# Antibody swaps against an Actinomycetes carrier domain-containing protein

The target is a carrier domain-containing protein from Actinomycetes: MGIGKDEIIDILSGCDSAGLPETIDDDTLLVIDSYTAIWIQHLLEERHGIVVKLSGETTDIDSVSGLHALINRKLDVGHE

The starting antibody Fv, with VH and VL each numbered sequentially, is: VH: EVQLVESGGGLVQPGKSLKLSCEASGFTFSSYDMHWVRQAPGRGLESVAYIIAGSDPTKYADAVKGRFTVSRDNAKNLLFLQMNILKSEDTAMYYCARDFLEDSYWGQGTMVTVSS VL: DIQMTQSPSSLPASLGDRVTINCQASQDVSFLLNWYQQKPGKAPKLLIYYTDKLADGVPSRFSGSGSGRDSSFTISSLESEDIGSYYCQQIYKSPFTFGPGTKLEIK

Predicted complex (target, then binder):
Amino acid sequence: MGIGKDEIIDILSGCDSAGLPETIDDDTLLVIDSYTAIWIQHLLEERHGIVVKLSGETTDIDSVSGLHALINRKLDVGHE
Amino acid sequence: EVQLVESGGGLVQPGKSLKLSCEASGFTFSSYDMHWVRQAPGRGLESVAYIIAGSDPTKYADAVKGRFTVSRDNAKNLLFLQMNILKSEDTAMYYCARDFLEDSYWGQGTMVTVSS
Amino acid sequence: DIQMTQSPSSLPASLGDRVTINCQASQDVSFLLNWYQQKPGKAPKLLIYYTDKLADGVPSRFSGSGSGRDSSFTISSLESEDIGSYYCQQIYKSPFTFGPGTKLEIK
């Protein structure tokens, strides 16, 4: 199983660098810059031991669902 | 190899405008957030403007808000800084920088002098 | 804006010395702090990213440490090519502010 949306929302809620809203859900429009991507990468590794590269790959991601799909796609490649 | 080359600097009178350009090569420009950083003669570094890879949003230092506009043309690998209502305190070397992450790259800078 | 300070502002040292430069942020910046070297007339060069990670191609005599508000930068054995100015930078919250710099000189 991959990383759940609730965990992604929790990781985002701790990120102060990108000016994300205090309350984040599936309907929240996200702007994920390089610095937010590094924050997510760091916490995925720290909390779950998951090493993924997101910097440079989040330009078109504007939602929790989009971010969830990207992260889990990378985890599926790593399970081969 | 990654290269960033700034241009458009020069001597300009207070209240006038200049537009700086930065030409990028050696990487996929459209995938990277970009920055303008300035350094007044004999002074430290100051972040000026920031634009994400998707071109919005943009962010600015308080000292330049409402006067400077950062933009990019991803098809032409160009980053721009439109500087309006220039003041003497805007005199500085202006650097184009790729993001401030592990692969940090800076141009050599272009000098802007605002003097009467 | 997050205010950054550095100490000392000027640092004369001898070849072979261990040199330490300190950086303090006005608030917690987590691991999101970089160190740069700047030579006269040149753009800054990244030495340390994310507090303690050595940038590619940077000699192992350079290192960083710290957490939260307080970080330090160390050169284990000073070499003549290490003359220049050193800046810390927080990348936690925009605007990504720099410290005022430390000028390192050989005695």

Every structure, and every gain or loss described here, is a computational estimate rather than a measurement.

## Around target Asp33, Ser34 and Tyr35

The first candidate, VH A53T + VH F100I + VH L101G + VL S30G, is predicted to be very harmful. In the starting design, VH Phe100 and Leu101 both press against target Tyr35, and Leu101 also reaches target Ile38. Smaller side chains probably leave this hydrophobic patch less covered, although the candidate has no reliable modelled pose to check.

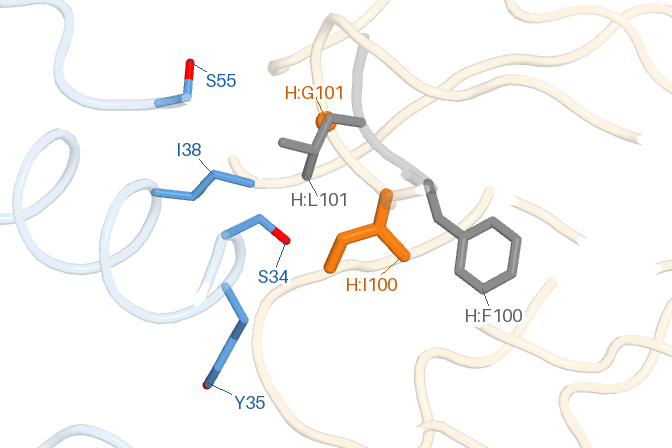
VH L101G + VH F100I near target Ser34, Tyr35 and Ile38, with old side chains gray, new ones orange and target residues blue. The close-ups each come from a single predicted structure, whose polar contacts are dashed; a bond that most other predictions lack is treated as absent in the text.

For VH D33N + VL I91F, the prediction is again strongly harmful. VH Asp33 hydrogen-bonds to target Ser34, despite sitting near the like charge of target Asp33, while VL Ile91 rests on target Tyr35. Asparagine removes the charge, but phenylalanine may crowd the tyrosine. The new contacts remain uncertain.

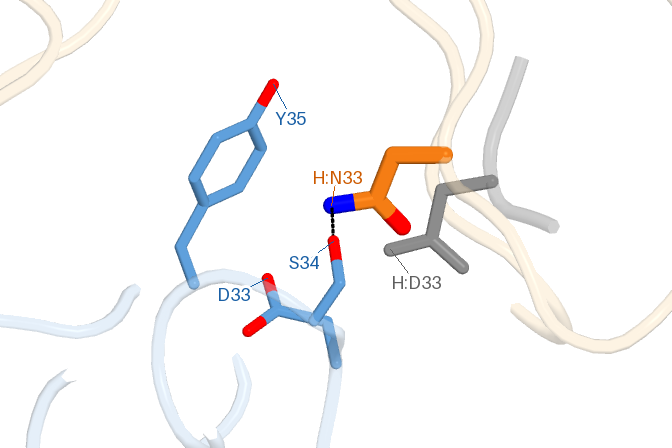
VH D33N beside target Asp33, Ser34 and Tyr35.

VH P57A + VL I91T is predicted to be harmful. The swaps trim nonpolar side chains that meet target Val31 and Tyr35, respectively. Lost packing is a plausible cause, but no dependable pose emerges.

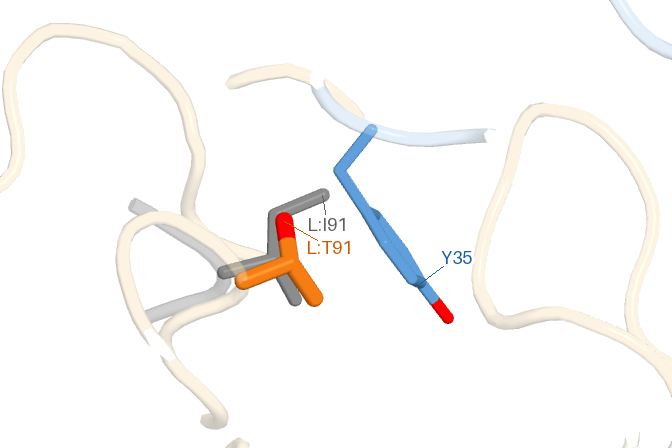
VL I91T next to target Tyr35.

Combining VH D33I + VH Y50F + VL Y50S + VL I91V is expected to do great harm. The VH swaps remove the groups that hydrogen-bond to target Ser34 and Asp33, and the VL swaps shrink side chains lying against target Ile38 and Tyr35. Any of these could contribute, and the model cannot place this candidate with confidence.

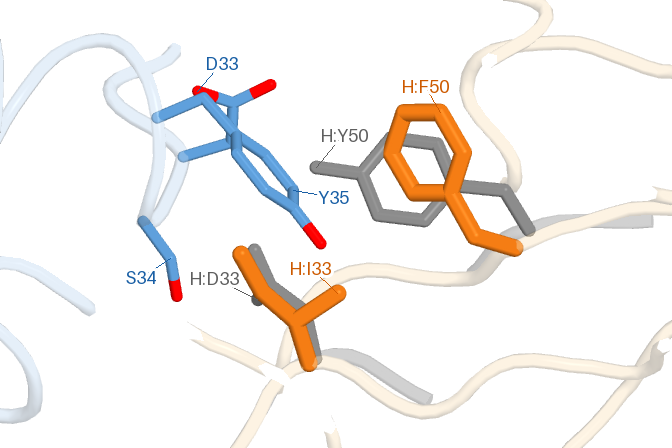
VH D33I + VH Y50F, laid onto the earlier design's pose, with target Asp33, Ser34 and Tyr35.

## The CDR3 loops and the face bearing target Ile38 and Trp39

VH A53N + VH G54L + VH F100L + VL Y50I comes out as harmful in the prediction. VH Leu100 keeps neither the packing nor the backbone hydrogen bond that phenylalanine made with target Tyr35. VL Ile50 still meets target Ile38, but VL Phe31 no longer does. A new hydrogen bond from VH Asp99 to target Ser34 and a salt bridge from VL Lys53 to target Glu45 apparently fail to compensate.

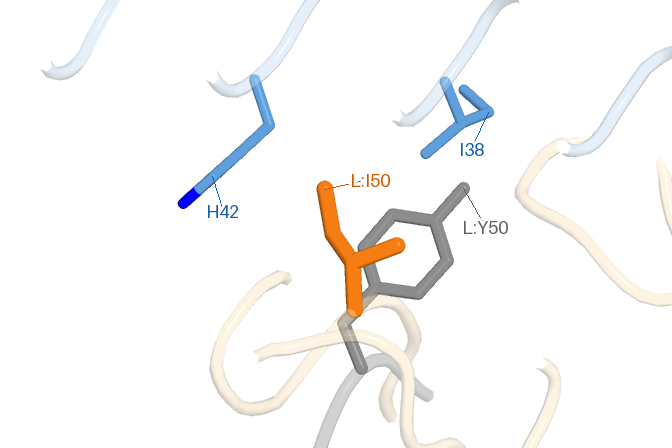
VL Y50I with target Ile38 and His42.

With VH D99K + VL K93Q, the predicted harm is large. VH Asp99 only grazes target Ser34 and Tyr35, as VL Lys93 does target Asp16 and Ser17. Such light contacts do not explain the result, and there is no trustworthy new pose. A long, charged lysine may simply fit poorly so near the tyrosine.

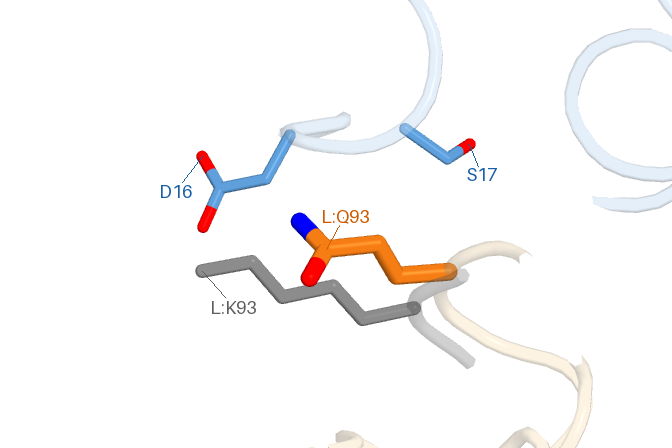
VL K93Q near target Asp16 and Ser17.

VH D33G + VL S30F is predicted to be helpful. Serine hardly reached target Trp39, whereas VL Phe30 lays an aromatic ring against it. Glycine gives up the hydrogen bonds to target Ser34 but also removes a like-charge pairing. Nearby, VH Asp99 gains packing and a hydrogen bond with target Tyr35, VH Phe100 loses its packing there, and VH Lys59 reaches target Ala18. Either swap could be responsible, and both carry forward in the best design so far.

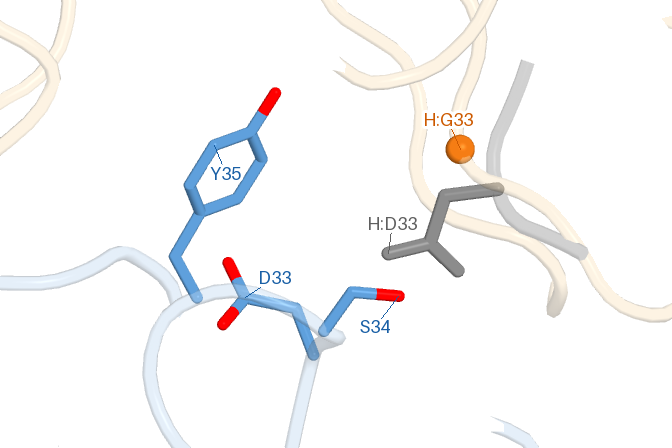
VH D33G beside target Asp33, Ser34 and Tyr35.

Built on that design, VH L101F + VL I91L is predicted to be severely harmful. Both original residues touch target Tyr35. The replacements are still hydrophobic, so bulk or branching may be the trouble, though no convincing pose is available to show it.

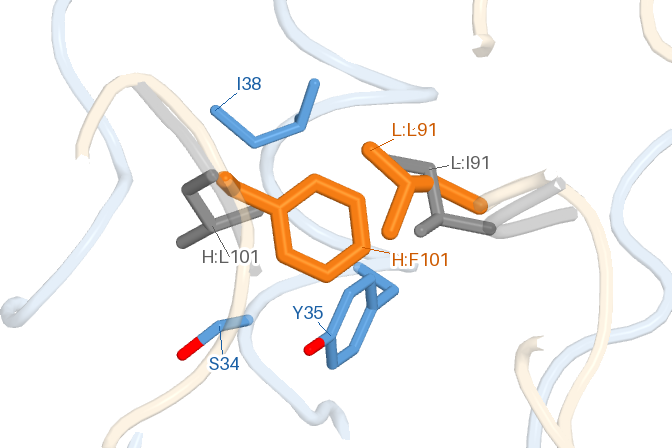
VH L101F + VL I91L, laid onto the earlier design's pose, with target Ser34, Tyr35 and Ile38.

## CDR-H2, CDR-L1 and the target's loop residues

The computed effect of VH P57A + VL F30Y + VL K53Y + VL I91T is harmful. VH Ala57 loses proline's contacts with target Ala18 and Val31, although VH Ile52 picks up the valine. VL Tyr30 stays on target Trp39, VL Thr91 stays on target Tyr35, and VL position 53 has no lasting contact either way. The contacts single out no culprit.

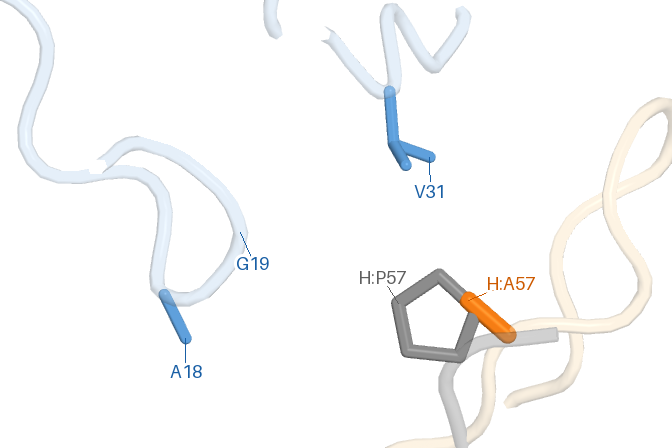
VH P57A with target Ala18, Gly19 and Val31.

VH I52L + VL F30D is predicted to be highly harmful. VH Leu52 touches target Asp33 as isoleucine did. VL Asp30 still meets target Trp39, but a small carboxylate is probably a poor substitute for a ring there. VH Phe100 regains its packing on target Tyr35, while VH Asp99 loses its hydrogen bond to that residue and VH Lys59 leaves target Ala18.

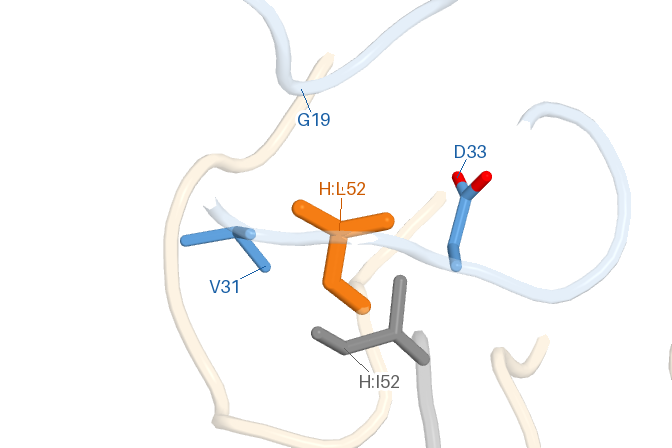
VH I52L near target Gly19, Val31 and Asp33.

The prediction for VH G33E + VH P57A + VL F30W + VL Y92L is helpful. VH Glu33 restores the hydrogen bonds to target Ser34 and packs along target Asp33, Ser34 and Tyr35, which may outweigh the returning like charge. VL Leu92 trades tyrosine's hydrogen bond to the target Gly14 backbone for packing on target Cys15 and Trp39, plus a backbone-to-backbone bond with target Asp16. VL Trp30 keeps a ring on target Trp39.

VH Ala57 only skims the target, but VH Tyr50 and Ile52 gain contacts with target Ala18. VH Asp99 and VL Ile91 loosen from target Tyr35. All four swaps enter the best design so far, with their separate contributions unknown.

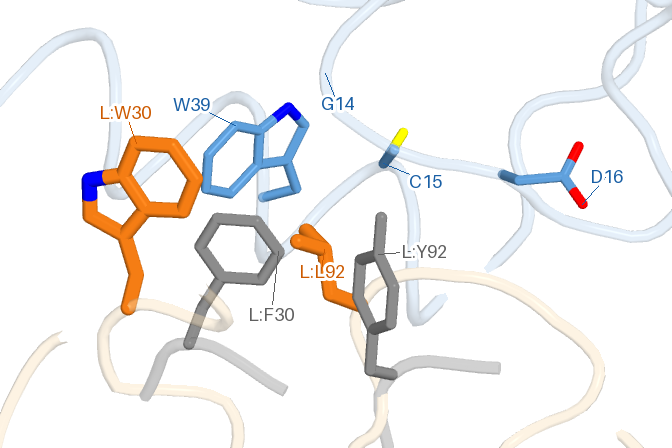
VL Y92L + VL F30W with target Gly14, Cys15, Asp16 and Trp39.

## CDR-L3 and the surfaces around target Asp16 and Tyr35

Substantial harm is predicted for VL S94R + VL F96L. VL Ser94 hydrogen-bonds to target Asp16 through both backbone and side chain, and VL Phe96 flanks target Tyr35. Arginine might seem a natural partner for aspartate, but it may be too large here, and leucine offers less surface than a ring. Without a reliable pose, both explanations are tentative.

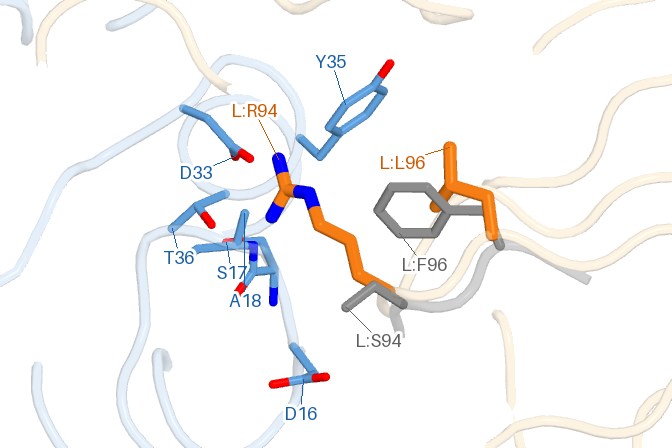
VL S94R + VL F96L, laid onto the earlier design's pose, with target Asp16, Ser17, Ala18, Asp33, Tyr35 and Thr36.

VH S55G + VH D99G + VL W30F is expected to be helpful. The two glycines replace residues that only brushed target Val31 and Tyr35, and phenylalanine keeps the packing on target Trp39. VH Ala57 settles against target Ala18, while VH Ile52 leaves target Ala18 and Asp33. These small shifts do not clearly explain the gain, though removing a charge beside the tyrosine may help. This becomes the best design so far.

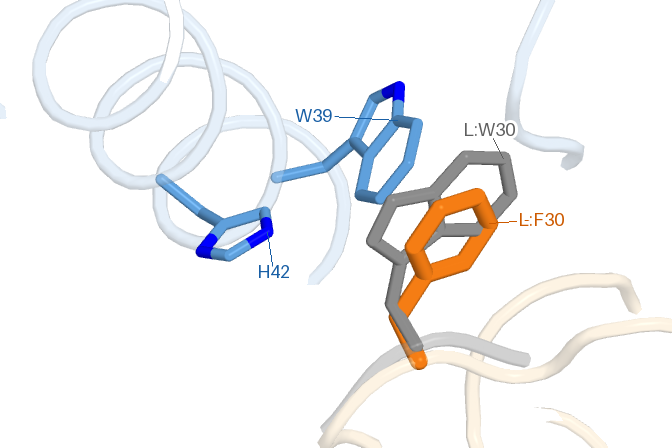
VL W30F beside target Trp39 and His42.

VH Y50W + VL F31I + VL Y50R + VL S94P is predicted to be very harmful. The pose shifts, and VH Trp50 retains only packing on target Asp33, losing tyrosine's hydrogen bonds and its contacts with target Ala18 and Tyr35. VL Pro94, which lacks both a hydroxyl and a backbone NH, lets go of target Asp16. VL Ile31 keeps target His42 but loses target Ile38, which VL Arg50 still touches. The damage is probably spread across several sites.

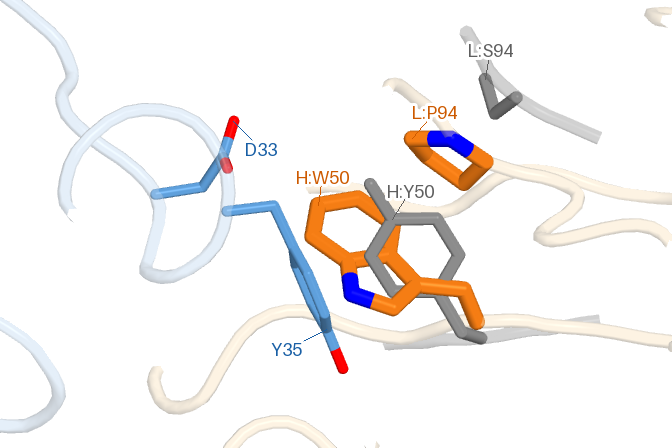
VH Y50W + VL S94P with target Asp33 and Tyr35, the old binder laid onto the new pose.

For VH T58F + VL L92M + VL K93N, the modelled result is harmful. VH position 58 barely reaches the target either way. VL Met92 keeps target Trp39 but loses leucine's packing on target Cys15 and its backbone bond to target Asp16. VL Asn93 adds a hydrogen bond to the Asp16 backbone, yet VL Ser94 loses one to the Asp16 side chain, suggesting a poorer fit between the loops.

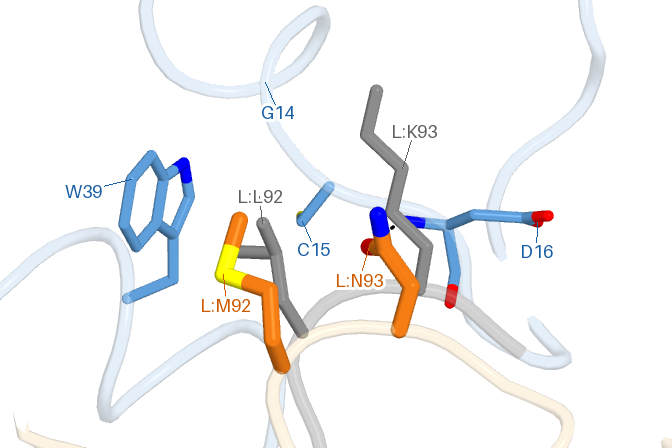
VL L92M + VL K93N with target Gly14, Cys15, Asp16 and Trp39.

## What the predictions favor

The best design overall carries VH D33E + VH S55G + VH P57A + VH D99G + VL S30F + VL Y92L. It has a confidently modelled interface and is predicted to be far better than the start: VH: EVQLVESGGGLVQPGKSLKLSCEASGFTFSSYEMHWVRQAPGRGLESVAYIIAGGDATKYADAVKGRFTVSRDNAKNLLFLQMNILKSEDTAMYYCARGFLEDSYWGQGTMVTVSS VL: DIQMTQSPSSLPASLGDRVTINCQASQDVFFLLNWYQQKPGKAPKLLIYYTDKLADGVPSRFSGSGSGRDSSFTISSLESEDIGSYYCQQILKSPFTFGPGTKLEIK

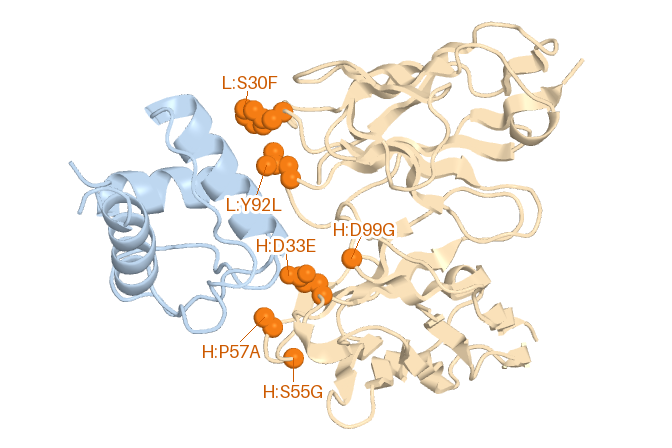
The final complex, with the target pale blue, the binder pale orange and side chains that differ from the start as orange spheres.

The predictions favor surrounding target Tyr35 with the rings of VH His35, Tyr50 and Phe100 and VL Phe96, together with VH Leu101. VH His35 and the Phe100 backbone also hydrogen-bond to it. Target Trp39 suits an aromatic residue at VL 30, with VL Leu32 and Leu92 alongside, while VL Phe31 and Tyr50 cover target Ile38.

The polar sites favor well-placed hydrogen bonds: VH Glu33 to target Ser34, VH Tyr50 to target Asp33 and the Ala18 backbone, and VL Leu92 and Ser94 to target Asp16, which also forms a salt bridge with VH Lys59.

The predictions argue against reshaping the side chains at VH 50, 100 and 101 or VL 91 and 96, and against lysine at VH 99, aspartate at VL 30, or arginine or proline at VL 94. Because every candidate combines several swaps, these preferences are inferences from groups of changes.